The target is a putative toxin-antitoxin system toxin component of the PIN family, from Gammaproteobacteria.

Target sequence: MKMNKLPQIVIDTCVLISALLSRQGASFNLLKRLGTGEFEINLSVPLCFEYESIAKRIALEKQLQLTEKDIEELVEIMTKSANLWKIYFLTRPFLPDPNDELLLELAFHANCDFIVTHNLKDFRGVKDYFGIEVVTPKQFIQFLETQHQE

Starting binder: MRGLSEEELVRRTREAVEELRRVATEEHKEEAAALINAGRFLIRQLGLVKPGQEAVREEVVDKMAYYLERLLELIRRQ

Modelled complex:
């Protein structure tokens, strides 16, 4: 699929965490590409808070060489690069996990093309019902590489 | 709502965060850290809301007012 406008995506918190744990993977590669003009990320206030809260917890638990300030600056950079949306809580959730539902609601409201996650099975049915692609960071990077070909 | 302007709400939230950091006891350290983190996050988030995103701005302001009250309540318990 070749798109005429920048892909609109949401990034699951697990992808951010994977990028903090390893510089060698697709998650880190994806975050390095923020602001390059290849795609746009979409965020909500609750998702930004989740990013910061979980990243601070994981950095402490895994003894990463990241301060709380470093994490706050990362989320600030992501927010500056993003379209920011207000989330309206659904009265009829589609997914059983509230955090996954929050991500889906954002993706739907922002008219996103992709949800980027490591947990594909947590989003079963989303493609068929909402028309939103659910992909891993590796799959999304592969998609971007097809967009670069002439 | 107490009728605070955004500027006054930010100022008071920042002051409450700083005061709680100073006075929080070991007994309440986890609750204090959570409120401090939320308050600091909301101050940063408000500064990142772009012109024309009034619904997002209102959401951040409402949350900040809520957390300011929670911060002040915990400060009083120290």
């Amino acid at each position: 699929m070749k798109m005429n406008k920048l892909p609109q995506i949401v990034i699951d918190t697990c992808v951010l965490i994977s990028a903090l744990l390893s510089r060698q993977g697709a998650s880190f590669n994806l975050l390095k590409r923020l602001g390059t003009g290849e795609f746009e990320i979409n965020l909500s206030v609750p998702l930004c808070f989740e990013y910061e809260s979980i990243a601070k917890r994981i950095a402490l638990e895994k003894q990463l060489q990241l301060t709380e300030k470093d994490i706050e600056e990362l989320v600030e950079i992501m927010t500056k690069s993003a379209n920011l949306w207000k989330i309206y809580f659904l009265t009829r959730p589609f997914l059983p996990d509230p955090n996954d539902e929050l991500l889906l609601e954002l993706a739907f409201h922002a008219n996103c093309d992709f949800i980027v996650t490591h947990n594909l099975k947590d989003f079963r049915g989303v493609k068929d019902y909402f028309g939103i692609e659910v992909v891993t960071p590796k799959q999304f990077i592969q998609f971007l590489e097809t967009q670069h070909q002439e | 709502m107490r009728g605070l302007s955004e500027e006054e709400l930010v100022r008071r939230t920042r002051e409450a965060v700083e005061e709680l950091r100073r006075v929080a006891t070991e007994e309440h350290k986890e609750e204090a850290a959570a409120l401090i983190n939320a308050g600091r996050f909301l101050i940063r988030q408000l500064g990142l809301v772009k012109p024309g995103q009034e619904a997002v701005r209102e959401e951040v302001v409402d949350k900040m007012a809520y957390y300011l009250e929670r911060l002040l309540e915990l400060i009083r318990r120290q």

Every structure and binding effect described here is predicted by computation, and none is measured.

The first mutant, V56Y/E59R, scores far below the starting binder, which remains the working design. The binder's V56 rests against target L84, W85 and K86, and its E59 against target V45 and K86. The mutant has no reliable docking. Tyrosine may be too bulky here, and arginine brings positive charge toward a lysine, but either swap could be responsible.

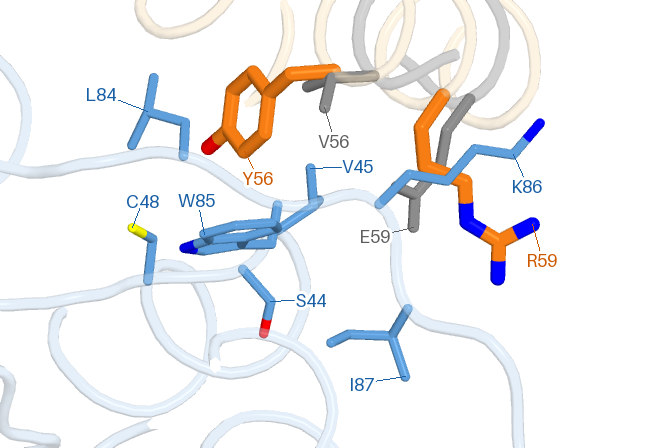
V56Y/E59R beside target V45, L84, W85 and K86, with old side chains gray, new ones orange and target residues blue. These views use one predicted model apiece and draw its polar contacts as dashes; some don't hold up in repeat predictions, and the text doesn't count them.

N37M/K50R also scores far below the working design. On the binder's second helix, N37 only grazes target F49 and K56, while loop residue K50 hydrogen-bonds to the backbone of target A82. Arginine could in principle donate the same bond, so the old contacts do not explain why the model finds no convincing placement.

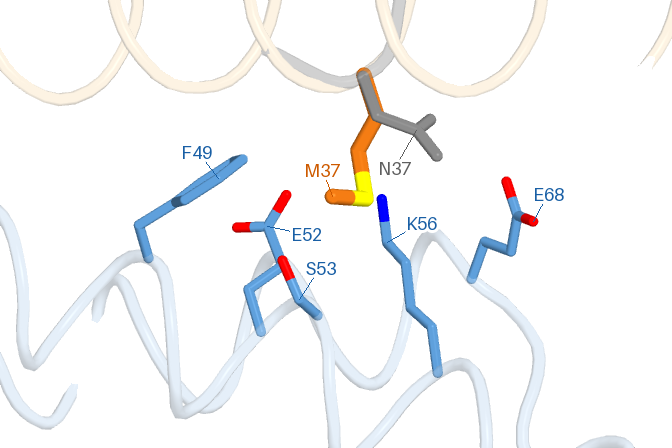
N37M, overlaid on the earlier pose, near target F49, S53 and K56.

R40E/K50R scores below the working design. The binder's R40 forms a salt bridge with target E72, despite lying near the like-charged target K56. Glutamate gives up that bridge and finds no lasting partner. Binder R50 hydrogen-bonds to the backbone at target K80 and A82, so the lost bridge is the likelier cost.

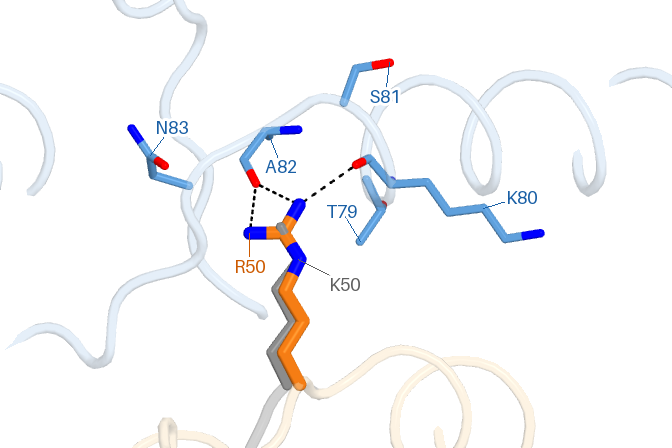
K50R beside target K80 and A82.

With N37M/R70A, the binder scores far below the working design. Its N37 is marginal to the interface, and its R70, on the third helix, has no persistent target contact. Nothing in these contacts accounts for the mutant's uncertain docking.

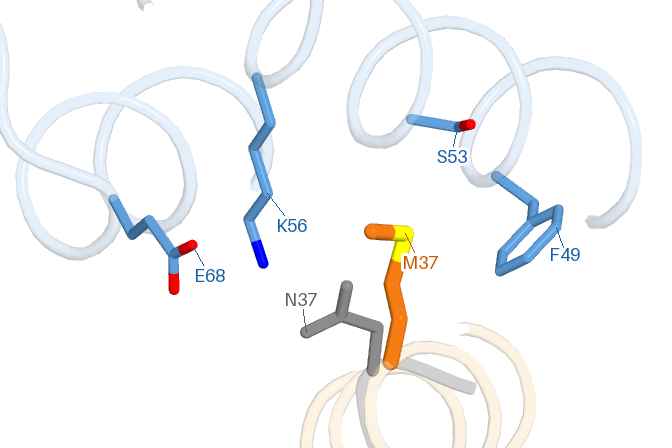
N37M near target F49, S53 and K56.

R40D/F41Y scores far below the working design. The binder's F41 lies on a nonpolar patch formed by target V45, C48 and F49. Tyrosine adds a hydroxyl that may lack a partner there, while aspartate replaces the bridge to target E72 with a like charge. Either could explain why no dependable complex emerges.

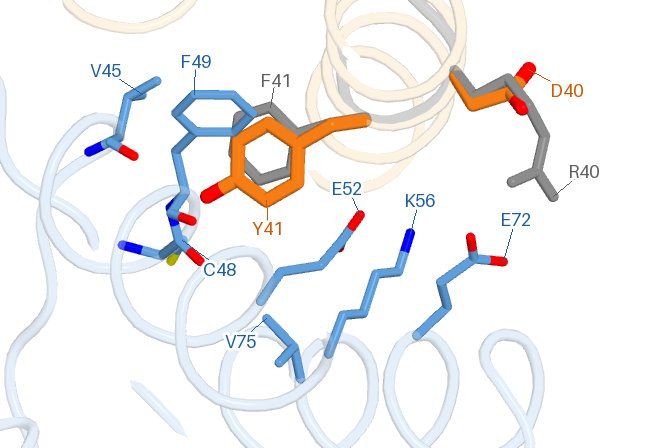
R40D/F41Y, overlaid on the earlier pose, with target V45, C48, F49 and E72.

The mutant F41Q/A55V likewise scores far below the working design, and its placement is unresolved. Glutamine offers a polar amide to the patch that the binder's phenyl ring covered. Binder A55, on the third helix, touches target K86, where a branched valine may fit less easily.

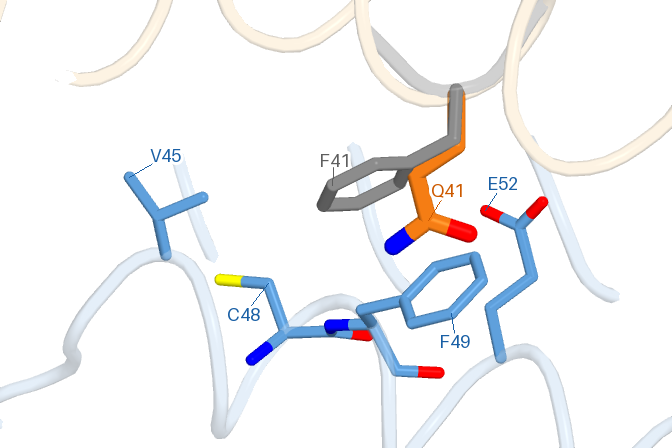
F41Q, overlaid on the earlier pose, against target V45, C48 and F49.

F41Y/R44N scores far below the working design. The binder's R44 makes salt bridges with target E52 and E72, which a short, neutral asparagine cannot reproduce. The ring at binder position 41 changes too, and with no trustworthy pose the two effects cannot be separated.

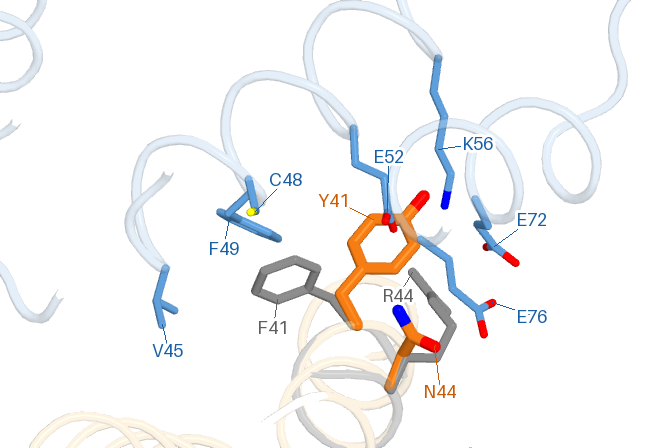
F41Y/R44N, overlaid on the earlier pose, with target C48, F49, E52 and E72.

N37M/Q45M scores above the working design and takes its place. Binder M37 packs against target F49 and S53, where asparagine hardly reached the surface. Binder Q45 lay against target V45 and C48, and M45 now lies against C48 and T79. Flexible, nonpolar side chains plausibly extend the packing around binder F41, outweighing the loss of K50's bond to target A82. Since N37M also appears in two low-scoring mutants, its effect may depend on the accompanying swap.

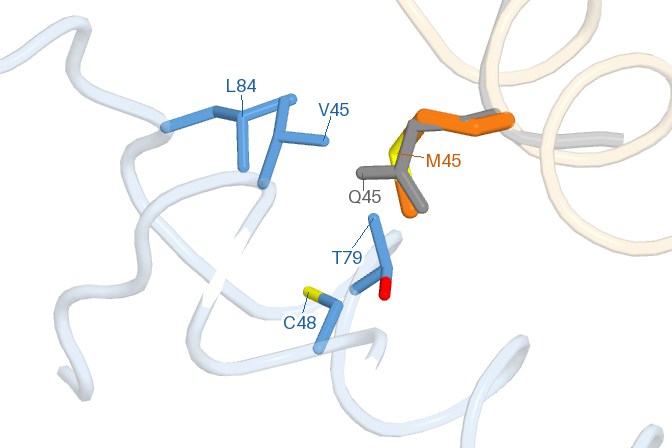
Q45M among target V45, C48, T79 and L84.

M45Y/A55L scores far below the new working design. Binder Y45 hydrogen-bonds to the backbone of target V45 and touches V45, C48, T79 and L84, while binder L55 keeps alanine's contact with target K86. Binder F41, however, loses its contact with target V45. The rigid tyrosine may win its contacts at its neighbor's expense, although leucine could share the blame.

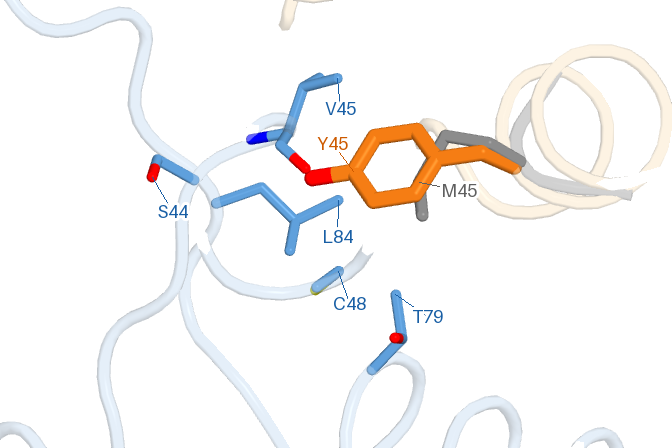
M45Y among target V45, C48, T79 and L84.

R40L/V56R scores far below the working design and yields no credible docking. Leucine cannot form a salt bridge with target E72. Arginine puts a long, charged chain where the binder's compact valine met target L84, W85 and K86, possibly crowding the site or repelling the lysine.

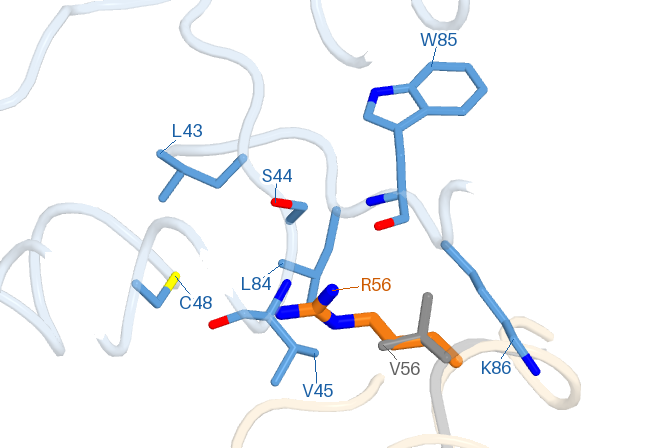
V56R, overlaid on the earlier pose, beside target L84, W85 and K86.

For R44Q/K63G, the result is again far below the working design. Binder Q44 touches target V75 and T79 in place of arginine's bridges to E52 and E72. Binder K63 rested on target V45, whereas glycine merely brushes target F49. The whole binder shifts: its R21 pairs with target E68 and its E30 meets target A59, but M37 leaves target S53 and A38 leaves target F49. The lost bridges may have held the helix in register, though glycine could also loosen the binder's fold.

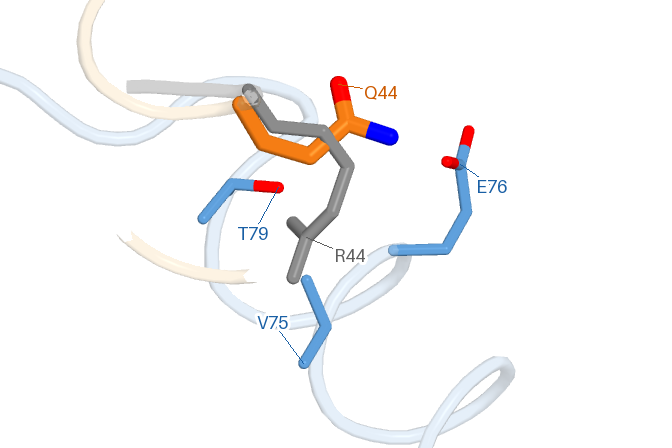
R44Q near target V75, E76 and T79, with the old binder overlaid on the new pose.

A38G/R40N scores below the working design. The binder's A38 packs against target F49, which glycine scarcely reaches, and N40 trades the bridge to target E72 for contact with target V75. The binder slides here too, its R21 pairing with target E68 and its E30 touching target L60. These gains apparently fail to compensate as binder F41 comes off target V45 and F49, and binder M37 off target S53.

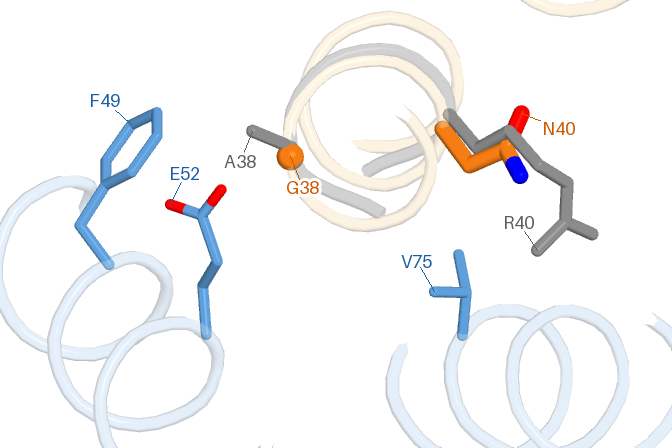
A38G/R40N near target F49, E52 and V75, with the old binder overlaid on the new pose.

G3E/T25G scores far below the working design. Both positions lie in binder loops without sustained target contact, so the interface offers no explanation for the unreliable docking.

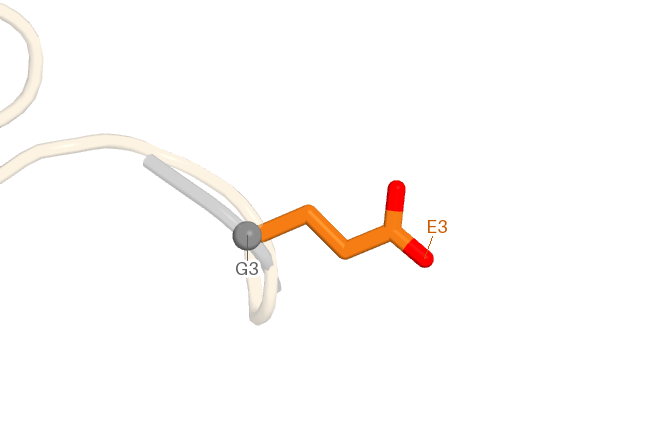
G3E, overlaid on the earlier pose, with no target residue close enough to draw.

R40A/K50D scores far below the working design, with no well-defined complex. Alanine removes the bridge to target E72. The binder's K50, which in the working design hydrogen-bonds to the backbone of target K80, becomes an aspartate whose side chain cannot donate such a bond. Both losses may matter.

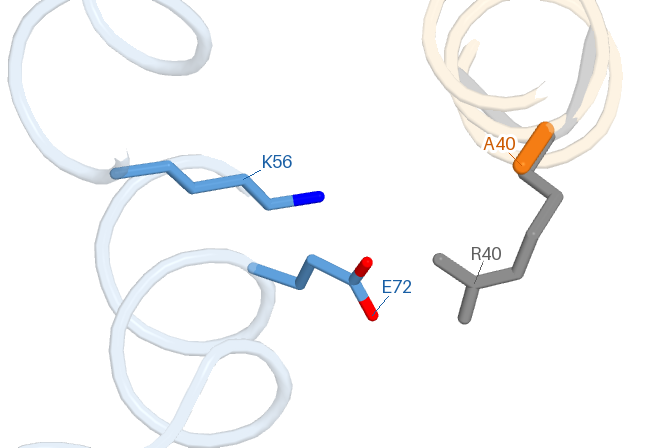
R40A, overlaid on the earlier pose, near target K56 and E72.

The pair V56L/E59I scores far below the working design and leaves the docking in doubt. Leucine keeps valine's nonpolar character but changes the shape presented to target L84, W85 and K86. Isoleucine removes the binder's negative charge beside target K86. Added hydrophobicity alone seems insufficient on this stretch.

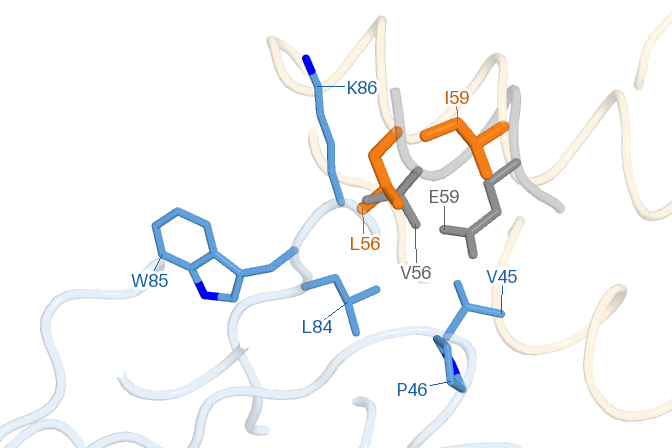
V56L/E59I beside target V45, L84, W85 and K86.

R44N/M45K scores far below the working design. The binder gives up its arginine at target E52 and E72, and a charged lysine replaces the methionine against target C48 and T79. Both changes look chemically unsuitable, but no reliable pose shows which matters more.

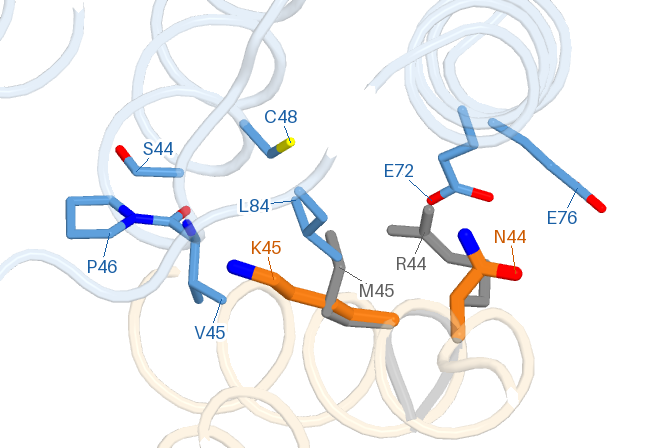
R44N/M45K, overlaid on the earlier pose, with target V45, C48 and E72.

K50R/K63E scores above the working design and replaces it. Binder R50 hydrogen-bonds to the backbone of target A82, where lysine bonded to that of K80. Binder E63 has no regular target contact, and binder V60 takes over from K63 against target V45. Binder Q53 exchanges its hydrogen bond to the backbone of target L84 for packing against that residue. The loop and third helix may be seated better, but neither swap can claim the gain alone, and K50R also occurs in lower-scoring mutants.

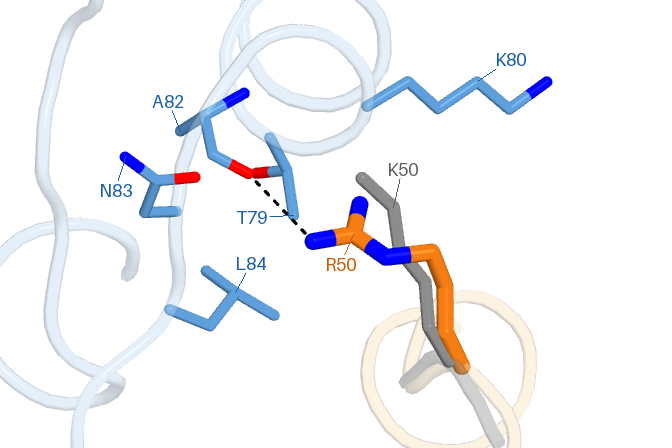
K50R beside target K80, A82 and L84.

The best design overall carries N37M/Q45M/K50R/K63E. It scores far above the starting binder, and its interface is predicted with confidence.

Final binder: MRGLSEEELVRRTREAVEELRRVATEEHKEEAAALIMAGRFLIRMLGLVRPGQEAVREEVVDEMAYYLERLLELIRRQ

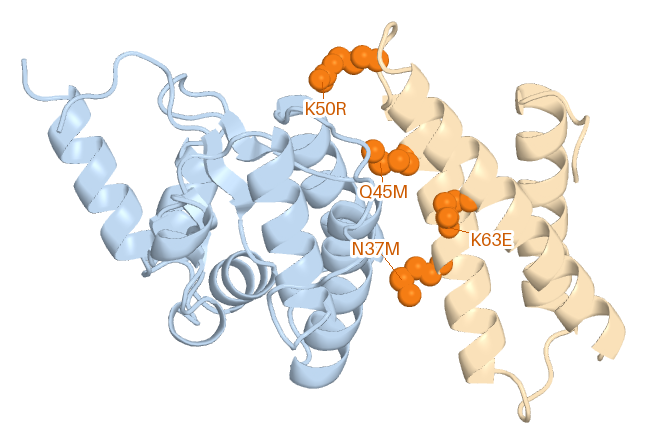
The final complex, with the target pale blue, the binder pale orange and the side chains that differ from the start as orange spheres.

The predictions favor a binder that covers target V45, C48 and F49 with nonpolar side chains: phenylalanine at binder position 41, alanine at 38, and flexible methionines at 37 and 45 that reach out to target S53 and T79. Binder L48 continues this surface against target E76, T79 and K80. Alongside it, arginines at binder positions 40 and 44 pair with target E72, and R44 also with target E52, despite the nearby target K56. Every mutant lacking either arginine scores lower.

Along the target loop from A82 to K86, the favored binder offers a long hydrogen-bond donor at position 50, packing from Q53, and small side chains at 55 and 56. Its E59 lies against target V45 and K86, and its V60 against target V45. The predictions argue against polar replacements for binder F41, tyrosine or lysine at 45, an acid at 50, and extra bulk at 55 or 56. Because the swaps come in pairs, these preferences remain inferences about individual positions, and new contacts appear to help only when the central packing and salt bridges survive.